Biochemist: A phenylalanine in a proline-rich loop stands out on our target, a core-binding (CB) domain-containing protein. The binder is a nanobody, and both chains are numbered sequentially.

Target: MLHARIEDRGKHSEYLLAVARARAADRTPPARYRVRWRDESGTSHSLIVPSPYLAAAMRVDIACGRAPLTLGDVVDRWSSLPVRSPRPGPPKFPNRRPLDRHVLPRLGRRLAITITRADVERLMSALHAEGQLSATTINSVLAALKRALEHGVRHGHLPSNPALGIRPIPRPA

Starting nanobody: QVQLVESGGGLVQAGGSLRLSCAASGFRFGSIFMAWYRQAPGKEREWVAAISYDGDSTKYADSVKGRFTISRDNAKNTVYLQMNSLKPEDTAVYYCYVKRGGEYWGQGTQVTVSA

Predicted starting complex, target first:
Amino acid sequence: MLHARIEDRGKHSEYLLAVARARAADRTPPARYRVRWRDESGTSHSLIVPSPYLAAAMRVDIACGRAPLTLGDVVDRWSSLPVRSPRPGPPKFPNRRPLDRHVLPRLGRRLAITITRADVERLMSALHAEGQLSATTINSVLAALKRALEHGVRHGHLPSNPALGIRPIPRPA
Amino acid sequence: QVQLVESGGGLVQAGGSLRLSCAASGFRFGSIFMAWYRQAPGKEREWVAAISYDGDSTKYADSVKGRFTISRDNAKNTVYLQMNSLKPEDTAVYYCYVKRGGEYWGQGTQVTVSA
Repeated sequence: MLHARIEDRGKHSEYLLAVARARAADRTPPARYRVRWRDESGTSHSLIVPSPYLAAAMRVDIACGRAPLTLGDVVDRWSSLPVRSPRPGPPKFPNRRPLDRHVLPRLGRRLAITITRADVERLMSALHAEGQLSATTINSVLAALKRALEHGVRHGHLPSNPALGIRPIPRPA
Repeated sequence: QVQLVESGGGLVQAGGSLRLSCAASGFRFGSIFMAWYRQAPGKEREWVAAISYDGDSTKYADSVKGRFTISRDNAKNTVYLQMNSLKPEDTAVYYCYVKRGGEYWGQGTQVTVSA
């Protein structure tokens, strides 16, 4: 049986200093609530979430045996959808390579419920600034990410899709 | 690092049963589908069965429907293939399979069904 503990970091001076530093640098402050638990294999986990609502929801899911999902887990589950298809023959799986190459190395270990619109916007800006990928490729990454996150919403893994409404990068003429 | 290790193969007479196991490691087993493939001598590798990450959905090749059952135990990171009413045509090397960014195969386990 899984048991999670919630720590409110907002009562600690080191956290308040980290918030002040992030704001001074015009960065998103660190999230306030730490959730700790031990999974069924005995491995300890610690994740930081921005709201007491998310922390409480996470604790309930862990107590009910629903392990918290990373973005990597959401992508894995999304890519498994063809097993549910009524079509005869082997499952035909979606191309997840854009996510495996460009999203999961950066965000894959993040708990999916903590990923914000700002995180996705920063990812898109970083890929663009790096100059190694075409606009078409970057837009394919965004489209694949939107689809995987929408799967997460549809199956109750996420309350909303943080990539929804983010515009594709304009393509050159 | 993804690792898949099959076991449970062997020699069995037609009409008999075998249960194959595939122990998985190096990834979160409970969030990804698993599948079995097989390859008979001189033939292409063919799909046998697949199971969703939660075990709620299964698919089978027509040649094995009603005789084979795929299952999984997510607490043990193991997928199974229960093979009943075995026929000589089922003789093959059986492979456990997952696709996560790349395709990953086990080493295979030999199943031989004698007439």

Structural biologist: That is the target's Phe93, near a helix bearing Asp73, Asp76, Arg77 and Ser80. All structures and binding changes here are computed, not measured. Each variant mutates the template, the best nanobody so far.

Biochemist: Does leucine in place of Ala50, in CDR2, push affinity up or down?

Structural biologist: Down, by prediction. Alanine packs against the target's Val83 and Pro91. Leucine trades Val83 for Phe93, and the binder's Asp54 loses its salt bridge to target Arg84. The extra bulk probably displaces CDR2.

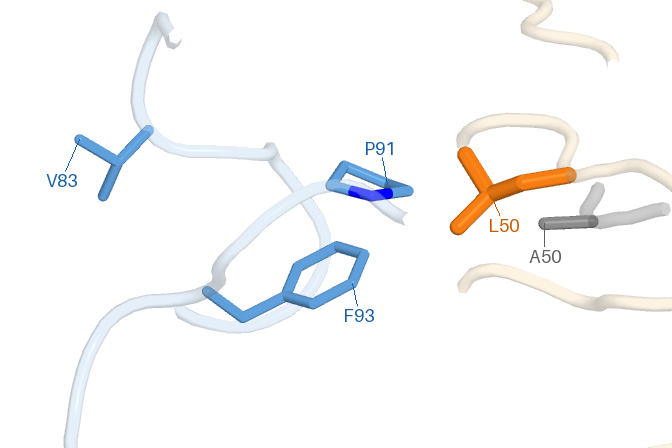
Leucine in place of Ala50 near Val83, Pro91 and Phe93, with the old side chain gray, the new orange and target residues blue. Here and below, any dashes link polar atoms that lie close in one sampled model; the text goes by what most predictions agree on, which may be fewer bonds.

Biochemist: What do aspartate in place of Ser57 and tyrosine in place of CDR3's Arg100 do to affinity?

Structural biologist: They reduce predicted affinity sharply, leaving no reliable pose. Serine lay against the target's Val83 and Arg84, and arginine paired with its Asp76. Either mutation could be responsible.

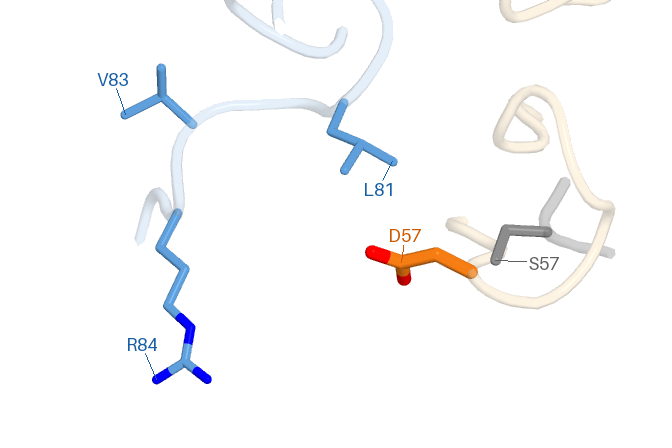
Aspartate in place of Ser57, with target Leu81, Val83 and Arg84.

Biochemist: With histidine in place of Lys59, does the binder attach better?

Structural biologist: No, less well in the model. Lysine hydrogen-bonds to the target's backbone at Arg87 and Gly89. Histidine, probably too short to do so, rests on target Pro82 instead.

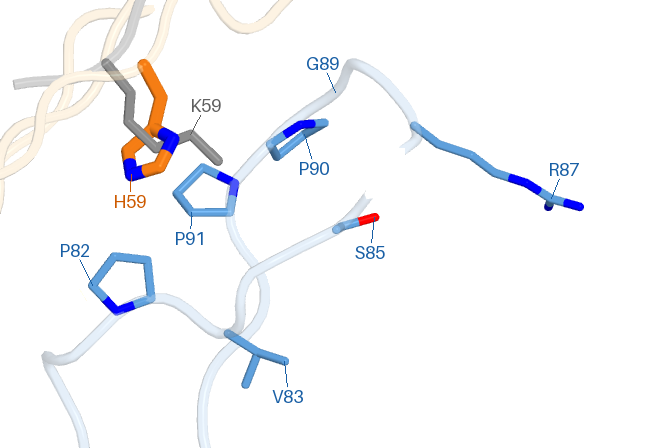
Histidine in place of Lys59, with target Pro82, Arg87 and Gly89.

Biochemist: Which way does affinity go with aspartate in place of Ser57 and leucine in place of Lys59?

Structural biologist: Far down, the prediction says, with no trustworthy placement. Leucine cannot make lysine's hydrogen bonds, though the aspartate may also contribute.

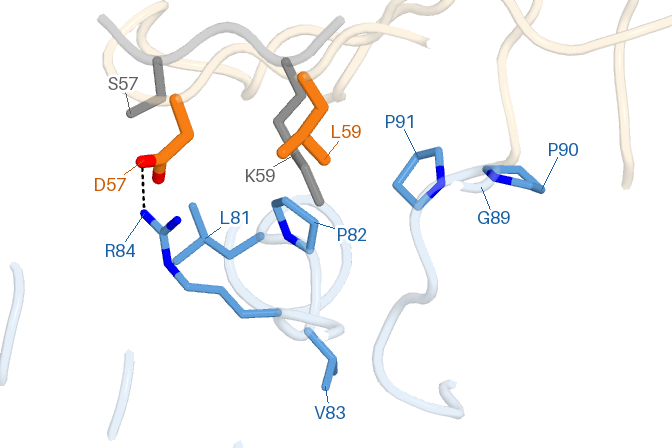
Leucine in place of Lys59 and aspartate in place of Ser57, with target Val83, Arg84 and Gly89.

Biochemist: What is the effect of leucine in place of Phe33, glutamine in place of Ala50, tyrosine in place of Arg100 and lysine in place of Gly101?

Structural biologist: A large predicted loss, with no dependable pose. The original residues touched the target's Ser80, Pro91, Asp76 and Asp100, respectively, so the blame cannot be assigned.

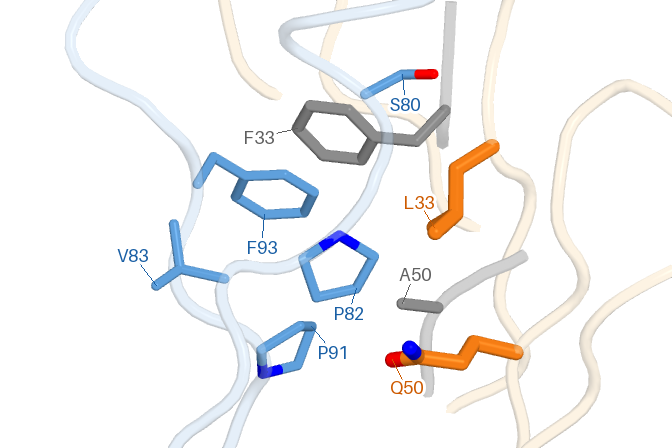
Leucine in place of Phe33 and glutamine in place of Ala50, with target Ser80, Pro91 and Phe93.

Biochemist: Is attachment better with lysine in place of Arg28, asparagine in place of Ser31, phenylalanine in place of Ile32 and arginine in place of Gly102?

Structural biologist: Yes, predicted binding improves, and this becomes the template. In CDR1, lysine keeps the salt bridge to target Asp73, and phenylalanine still packs on Asp76. Asparagine retains serine's hydrogen bonds to Asp73 and Arg77, adding bonds to Asp76 and, through backbone, Ser80. The new arginine makes no lasting contact. Asparagine's amide, both donor and acceptor, plausibly suits this charged helix, but no mutation is isolated.

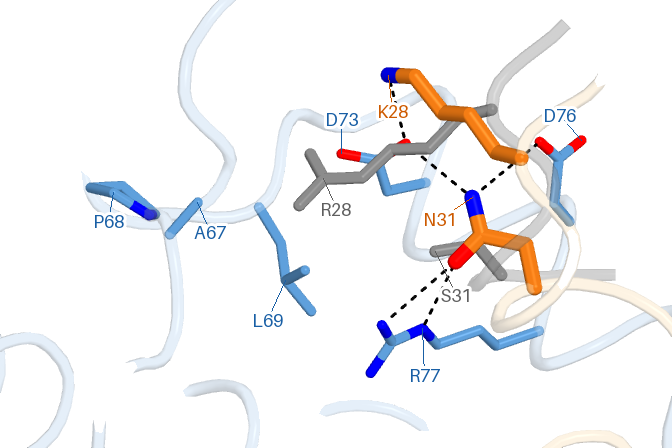
Asparagine in place of Ser31 and lysine in place of Arg28, with target Asp73, Asp76 and Arg77.

Biochemist: Up or down with tyrosine in place of Gly30, histidine in place of Phe33, serine in place of Tyr53 and threonine in place of Lys59?

Structural biologist: Steeply down in the model, which finds no convincing pose. Tyr53 lay against the target's Arg77, Ser80 and Leu81 and hydrogen-bonded to His151. Serine could hardly span those, though the other mutations may matter too.

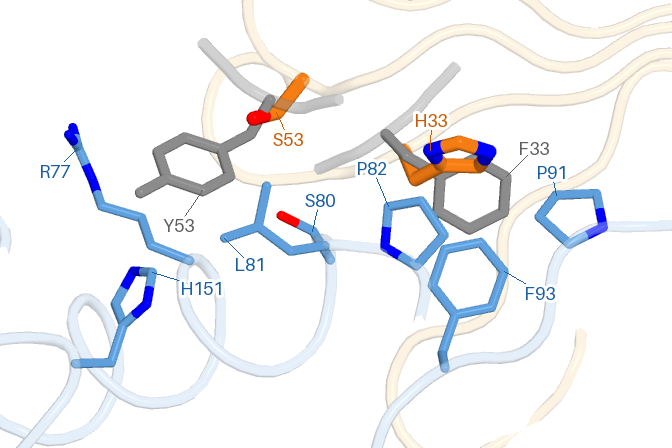
Histidine in place of Phe33 and serine in place of Tyr53, with target Ser80, Phe93 and His151.

Biochemist: What happens with glycine in place of Ser52, proline in place of Tyr53, isoleucine in place of Ser57 and asparagine in place of Lys59?

Structural biologist: Predicted affinity falls greatly, and the placement is uncertain. The serines made little contact, so I suspect the loss of the tyrosine and lysine, or a reshaped CDR2.

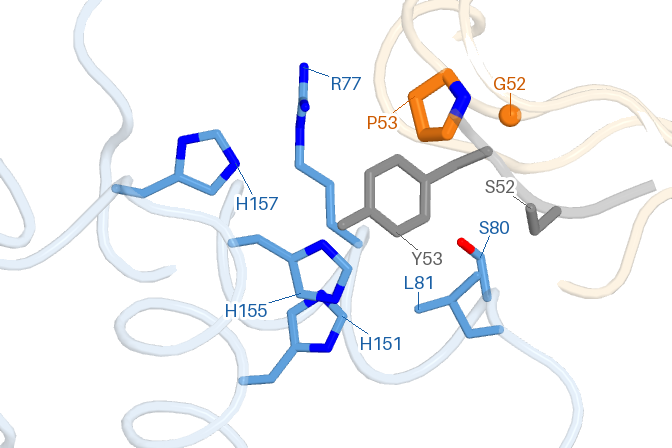
Proline in place of Tyr53 and glycine in place of Ser52, with target Arg77, Leu81 and His151.

Biochemist: Does isoleucine in place of Phe33 make it hold better?

Structural biologist: No, it is expected to hold less well. Isoleucine swaps packing on target Phe93 for Pro91, and the backbone hydrogen bond to Ser80 disappears. Branching beside the backbone may crowd that bond.

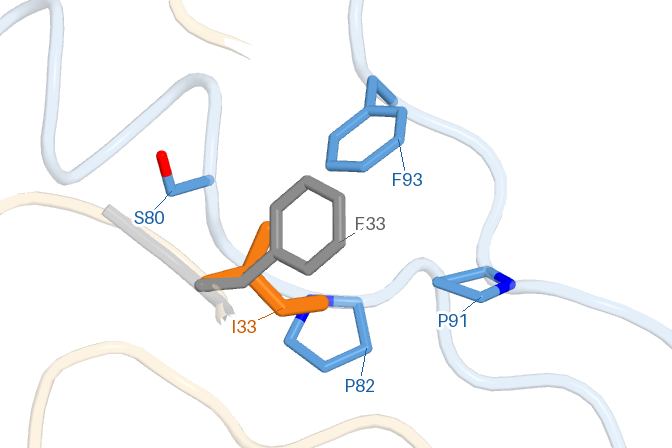
Isoleucine in place of Phe33, with target Ser80, Pro91 and Phe93.

Biochemist: Does serine in place of Asp56 move affinity up or down?

Structural biologist: Neither direction, the prediction suggests. Neither residue touches the target consistently, and the template stays.

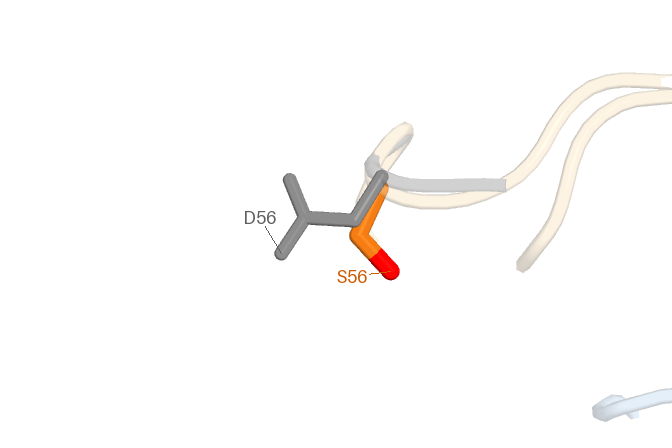
Serine in place of Asp56, with no target residue close enough to draw.

Biochemist: What does alanine in place of Phe33 do to affinity?

Structural biologist: It raises predicted affinity, giving a new template. Alanine keeps the backbone bond to target Ser80 and the packing on Ser80 and Phe93, while the binder's Ser57 now meets target Pro82. Perhaps the smaller side chain lets the surfaces settle together.

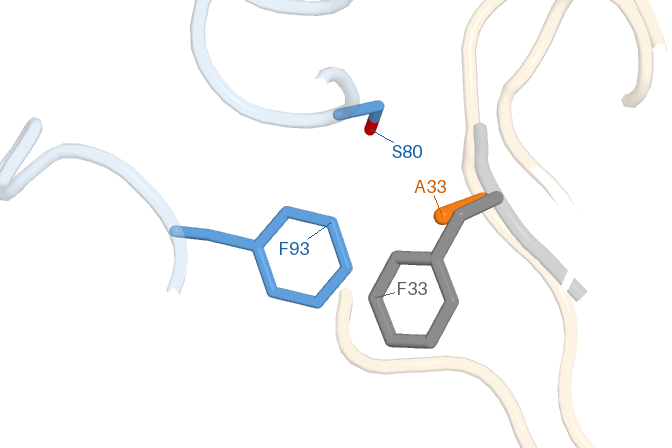
Alanine in place of Phe33, with target Ser80 and Phe93.

Biochemist: Does the binder attach better with phenylalanine in place of Ala50?

Structural biologist: No, less well by prediction. The ring adds the target's Pro82 and Phe93 to alanine's Pro91 contact, but the binder's Ala33 loses both Phe93 and its bond to Ser80. As with leucine, bulk here seems to cost the neighbors their contacts.

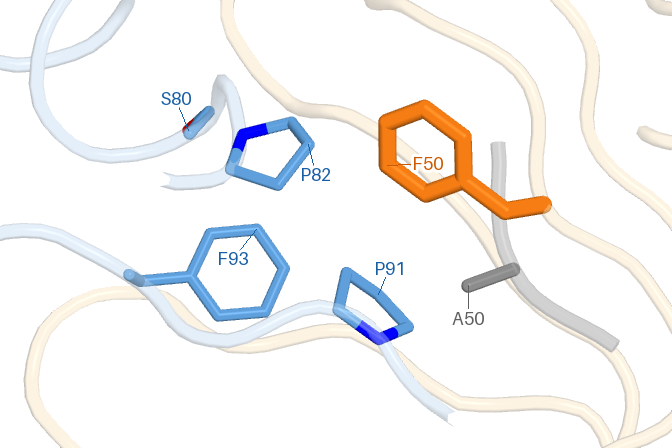
Phenylalanine in place of Ala50, with target Pro82, Pro91 and Phe93.

Biochemist: Which direction for aspartate in place of Gly30, isoleucine in place of Tyr53, tryptophan in place of Asp54 and glutamine in place of Lys59?

Structural biologist: Far down in the model, and the binder shifts. Of tyrosine's target partners, isoleucine keeps only Arg77, and glutamine loses lysine's hold on the loop. Positions 30 and 54 merely graze the target, before and after.

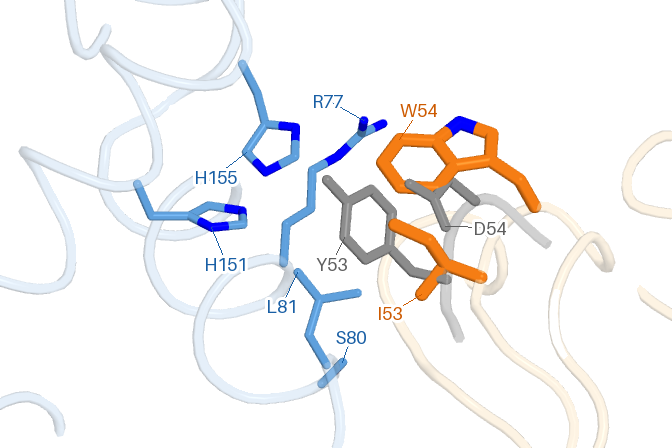
Isoleucine in place of Tyr53 and tryptophan in place of Asp54, with target Arg77, Leu81 and His151.

Biochemist: How do asparagine in place of Ala33 and aspartate in place of Tyr53 affect affinity?

Structural biologist: They greatly reduce computed affinity. Asparagine gains a hydrogen bond to target Leu81 but leaves Phe93, and aspartate forms a salt bridge with Arg77. The pose moves, and these polar gains apparently cannot replace the lost packing.

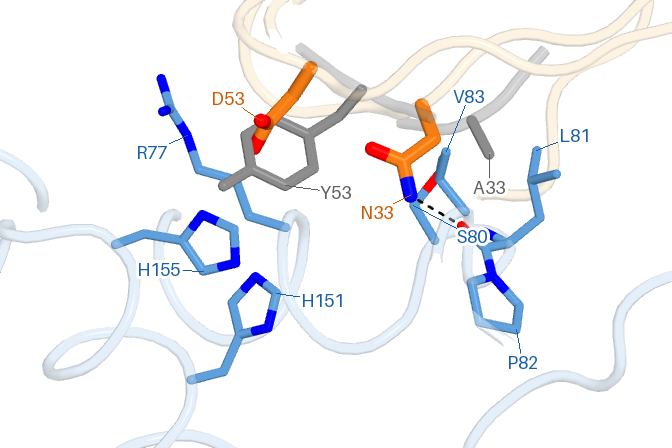
Aspartate in place of Tyr53 and asparagine in place of Ala33, with target Arg77, Ser80 and Leu81.

Biochemist: Is binding better with glutamine in place of Ser52, asparagine in place of Tyr53, serine in place of Asp54 and glutamine in place of Lys59?

Structural biologist: No, much weaker by prediction, in a shifted pose. Asparagine only brushes target Arg77, position 59 loses the loop, and the binder's Trp47 slips off target Pro90. Again tyrosine and lysine go together, so their shares are unknown.

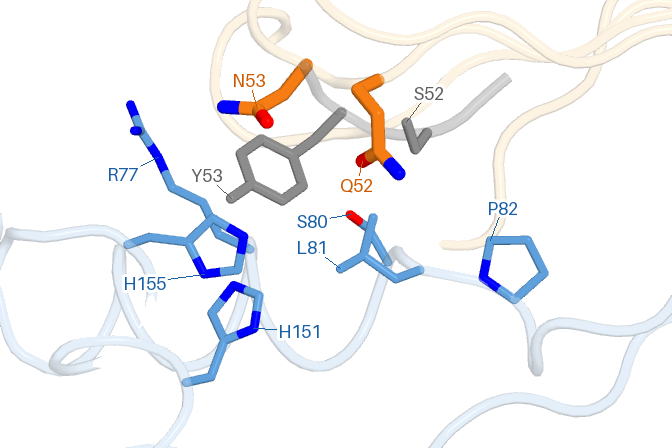
Asparagine in place of Tyr53 and glutamine in place of Ser52, with target Arg77, Leu81 and His151.

Biochemist: Does affinity rise or fall with serine in place of Asp56 and valine in place of Ser57?

Structural biologist: It rises in the model, making this the template. Valine keeps the contact with target Pro82, and the binder's Ser52 now packs on target Leu81. The mutation at 56 changed little earlier, so I suspect valine, a nonpolar match for proline's ring.

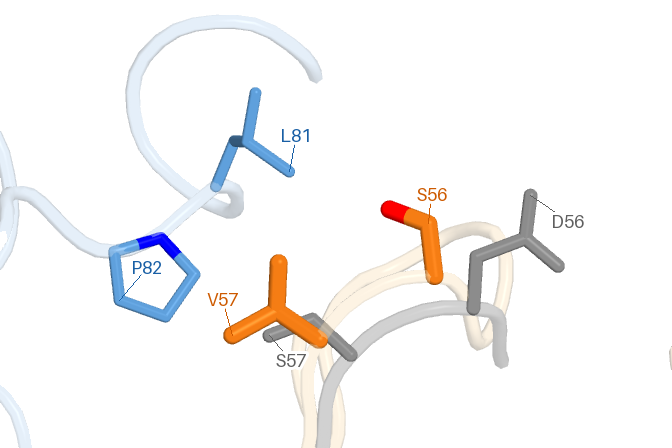
Valine in place of Ser57 and serine in place of Asp56, with target Leu81 and Pro82.

Biochemist: What do histidine in place of Asn31 and asparagine in place of Ser52 do?

Structural biologist: They cut predicted affinity heavily. Histidine keeps the hydrogen bond to target Arg77 but loses those to Asp73 and Ser80. Position 52 still meets Leu81, yet the binder's Tyr53 loses its backbone bond to Ser80, and Val57 leaves target Pro82.

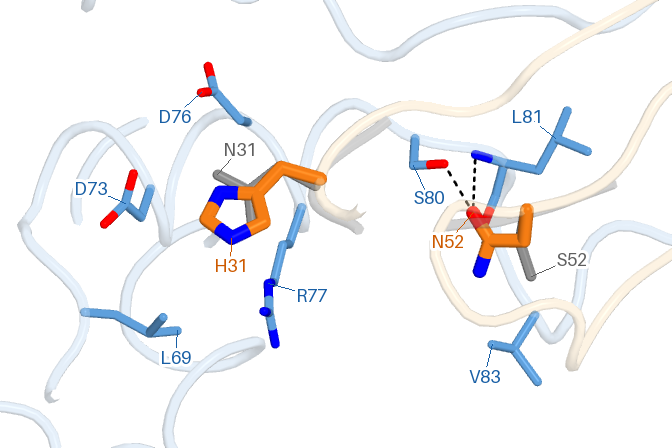
Histidine in place of Asn31 and asparagine in place of Ser52, with target Asp73, Arg77 and Leu81.

Biochemist: Does it attach better with glycine in place of Ala33 and threonine in place of Ser52?

Structural biologist: No, far less well, the model says. Glycine loses target Phe93 and the bond to Ser80. Threonine keeps Leu81, but the binder's Tyr53 and Val57 lose Ser80 and Pro82, respectively. The missing methyl at 33, the added one at 52, or both may be responsible.

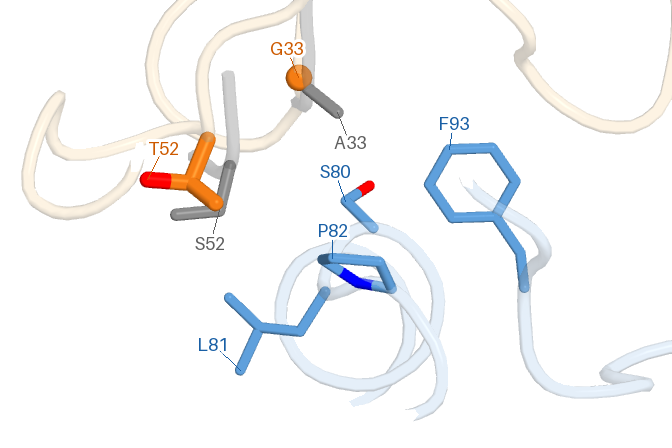
Threonine in place of Ser52 and glycine in place of Ala33, with target Ser80, Leu81 and Phe93.

Biochemist: Which design is best overall?

Structural biologist: The template carrying Lys28, Asn31, Phe32, Ala33, Ser56, Val57 and Arg102. It is predicted to bind far better than the start, with a confidently modelled interface.

Final nanobody: QVQLVESGGGLVQAGGSLRLSCAASGFKFGNFAMAWYRQAPGKEREWVAAISYDGSVTKYADSVKGRFTISRDNAKNTVYLQMNSLKPEDTAVYYCYVKRGREYWGQGTQVTVSA

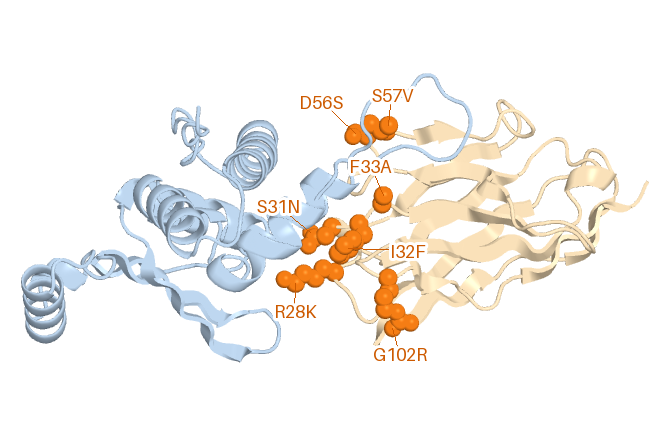
The final complex, with the target pale blue, the binder pale orange and mutated side chains as orange spheres.

Biochemist: So what does this target want?

Structural biologist: Along its charged helix, the predictions favor a positive binder residue at 28 for Asp73, a hydrogen-bonding asparagine at 31, and packing from 32 on Asp76. They favor the binder's Tyr53 spanning the target's Arg77, Ser80 and His151. Against the target's loop, they favor Trp47 on the prolines, Lys59 reaching the backbone, nonpolar valine at 57, and small residues: alanine at 33 and 50, serine at 52.

They disfavor bulk at 50, isoleucine at 33 and shortening Lys59. Replacing Tyr53 or Ser52 also fares badly, though only ever alongside other mutations. Above all, they disfavor new contacts that cost the backbone hydrogen bonds to the target's Ser80.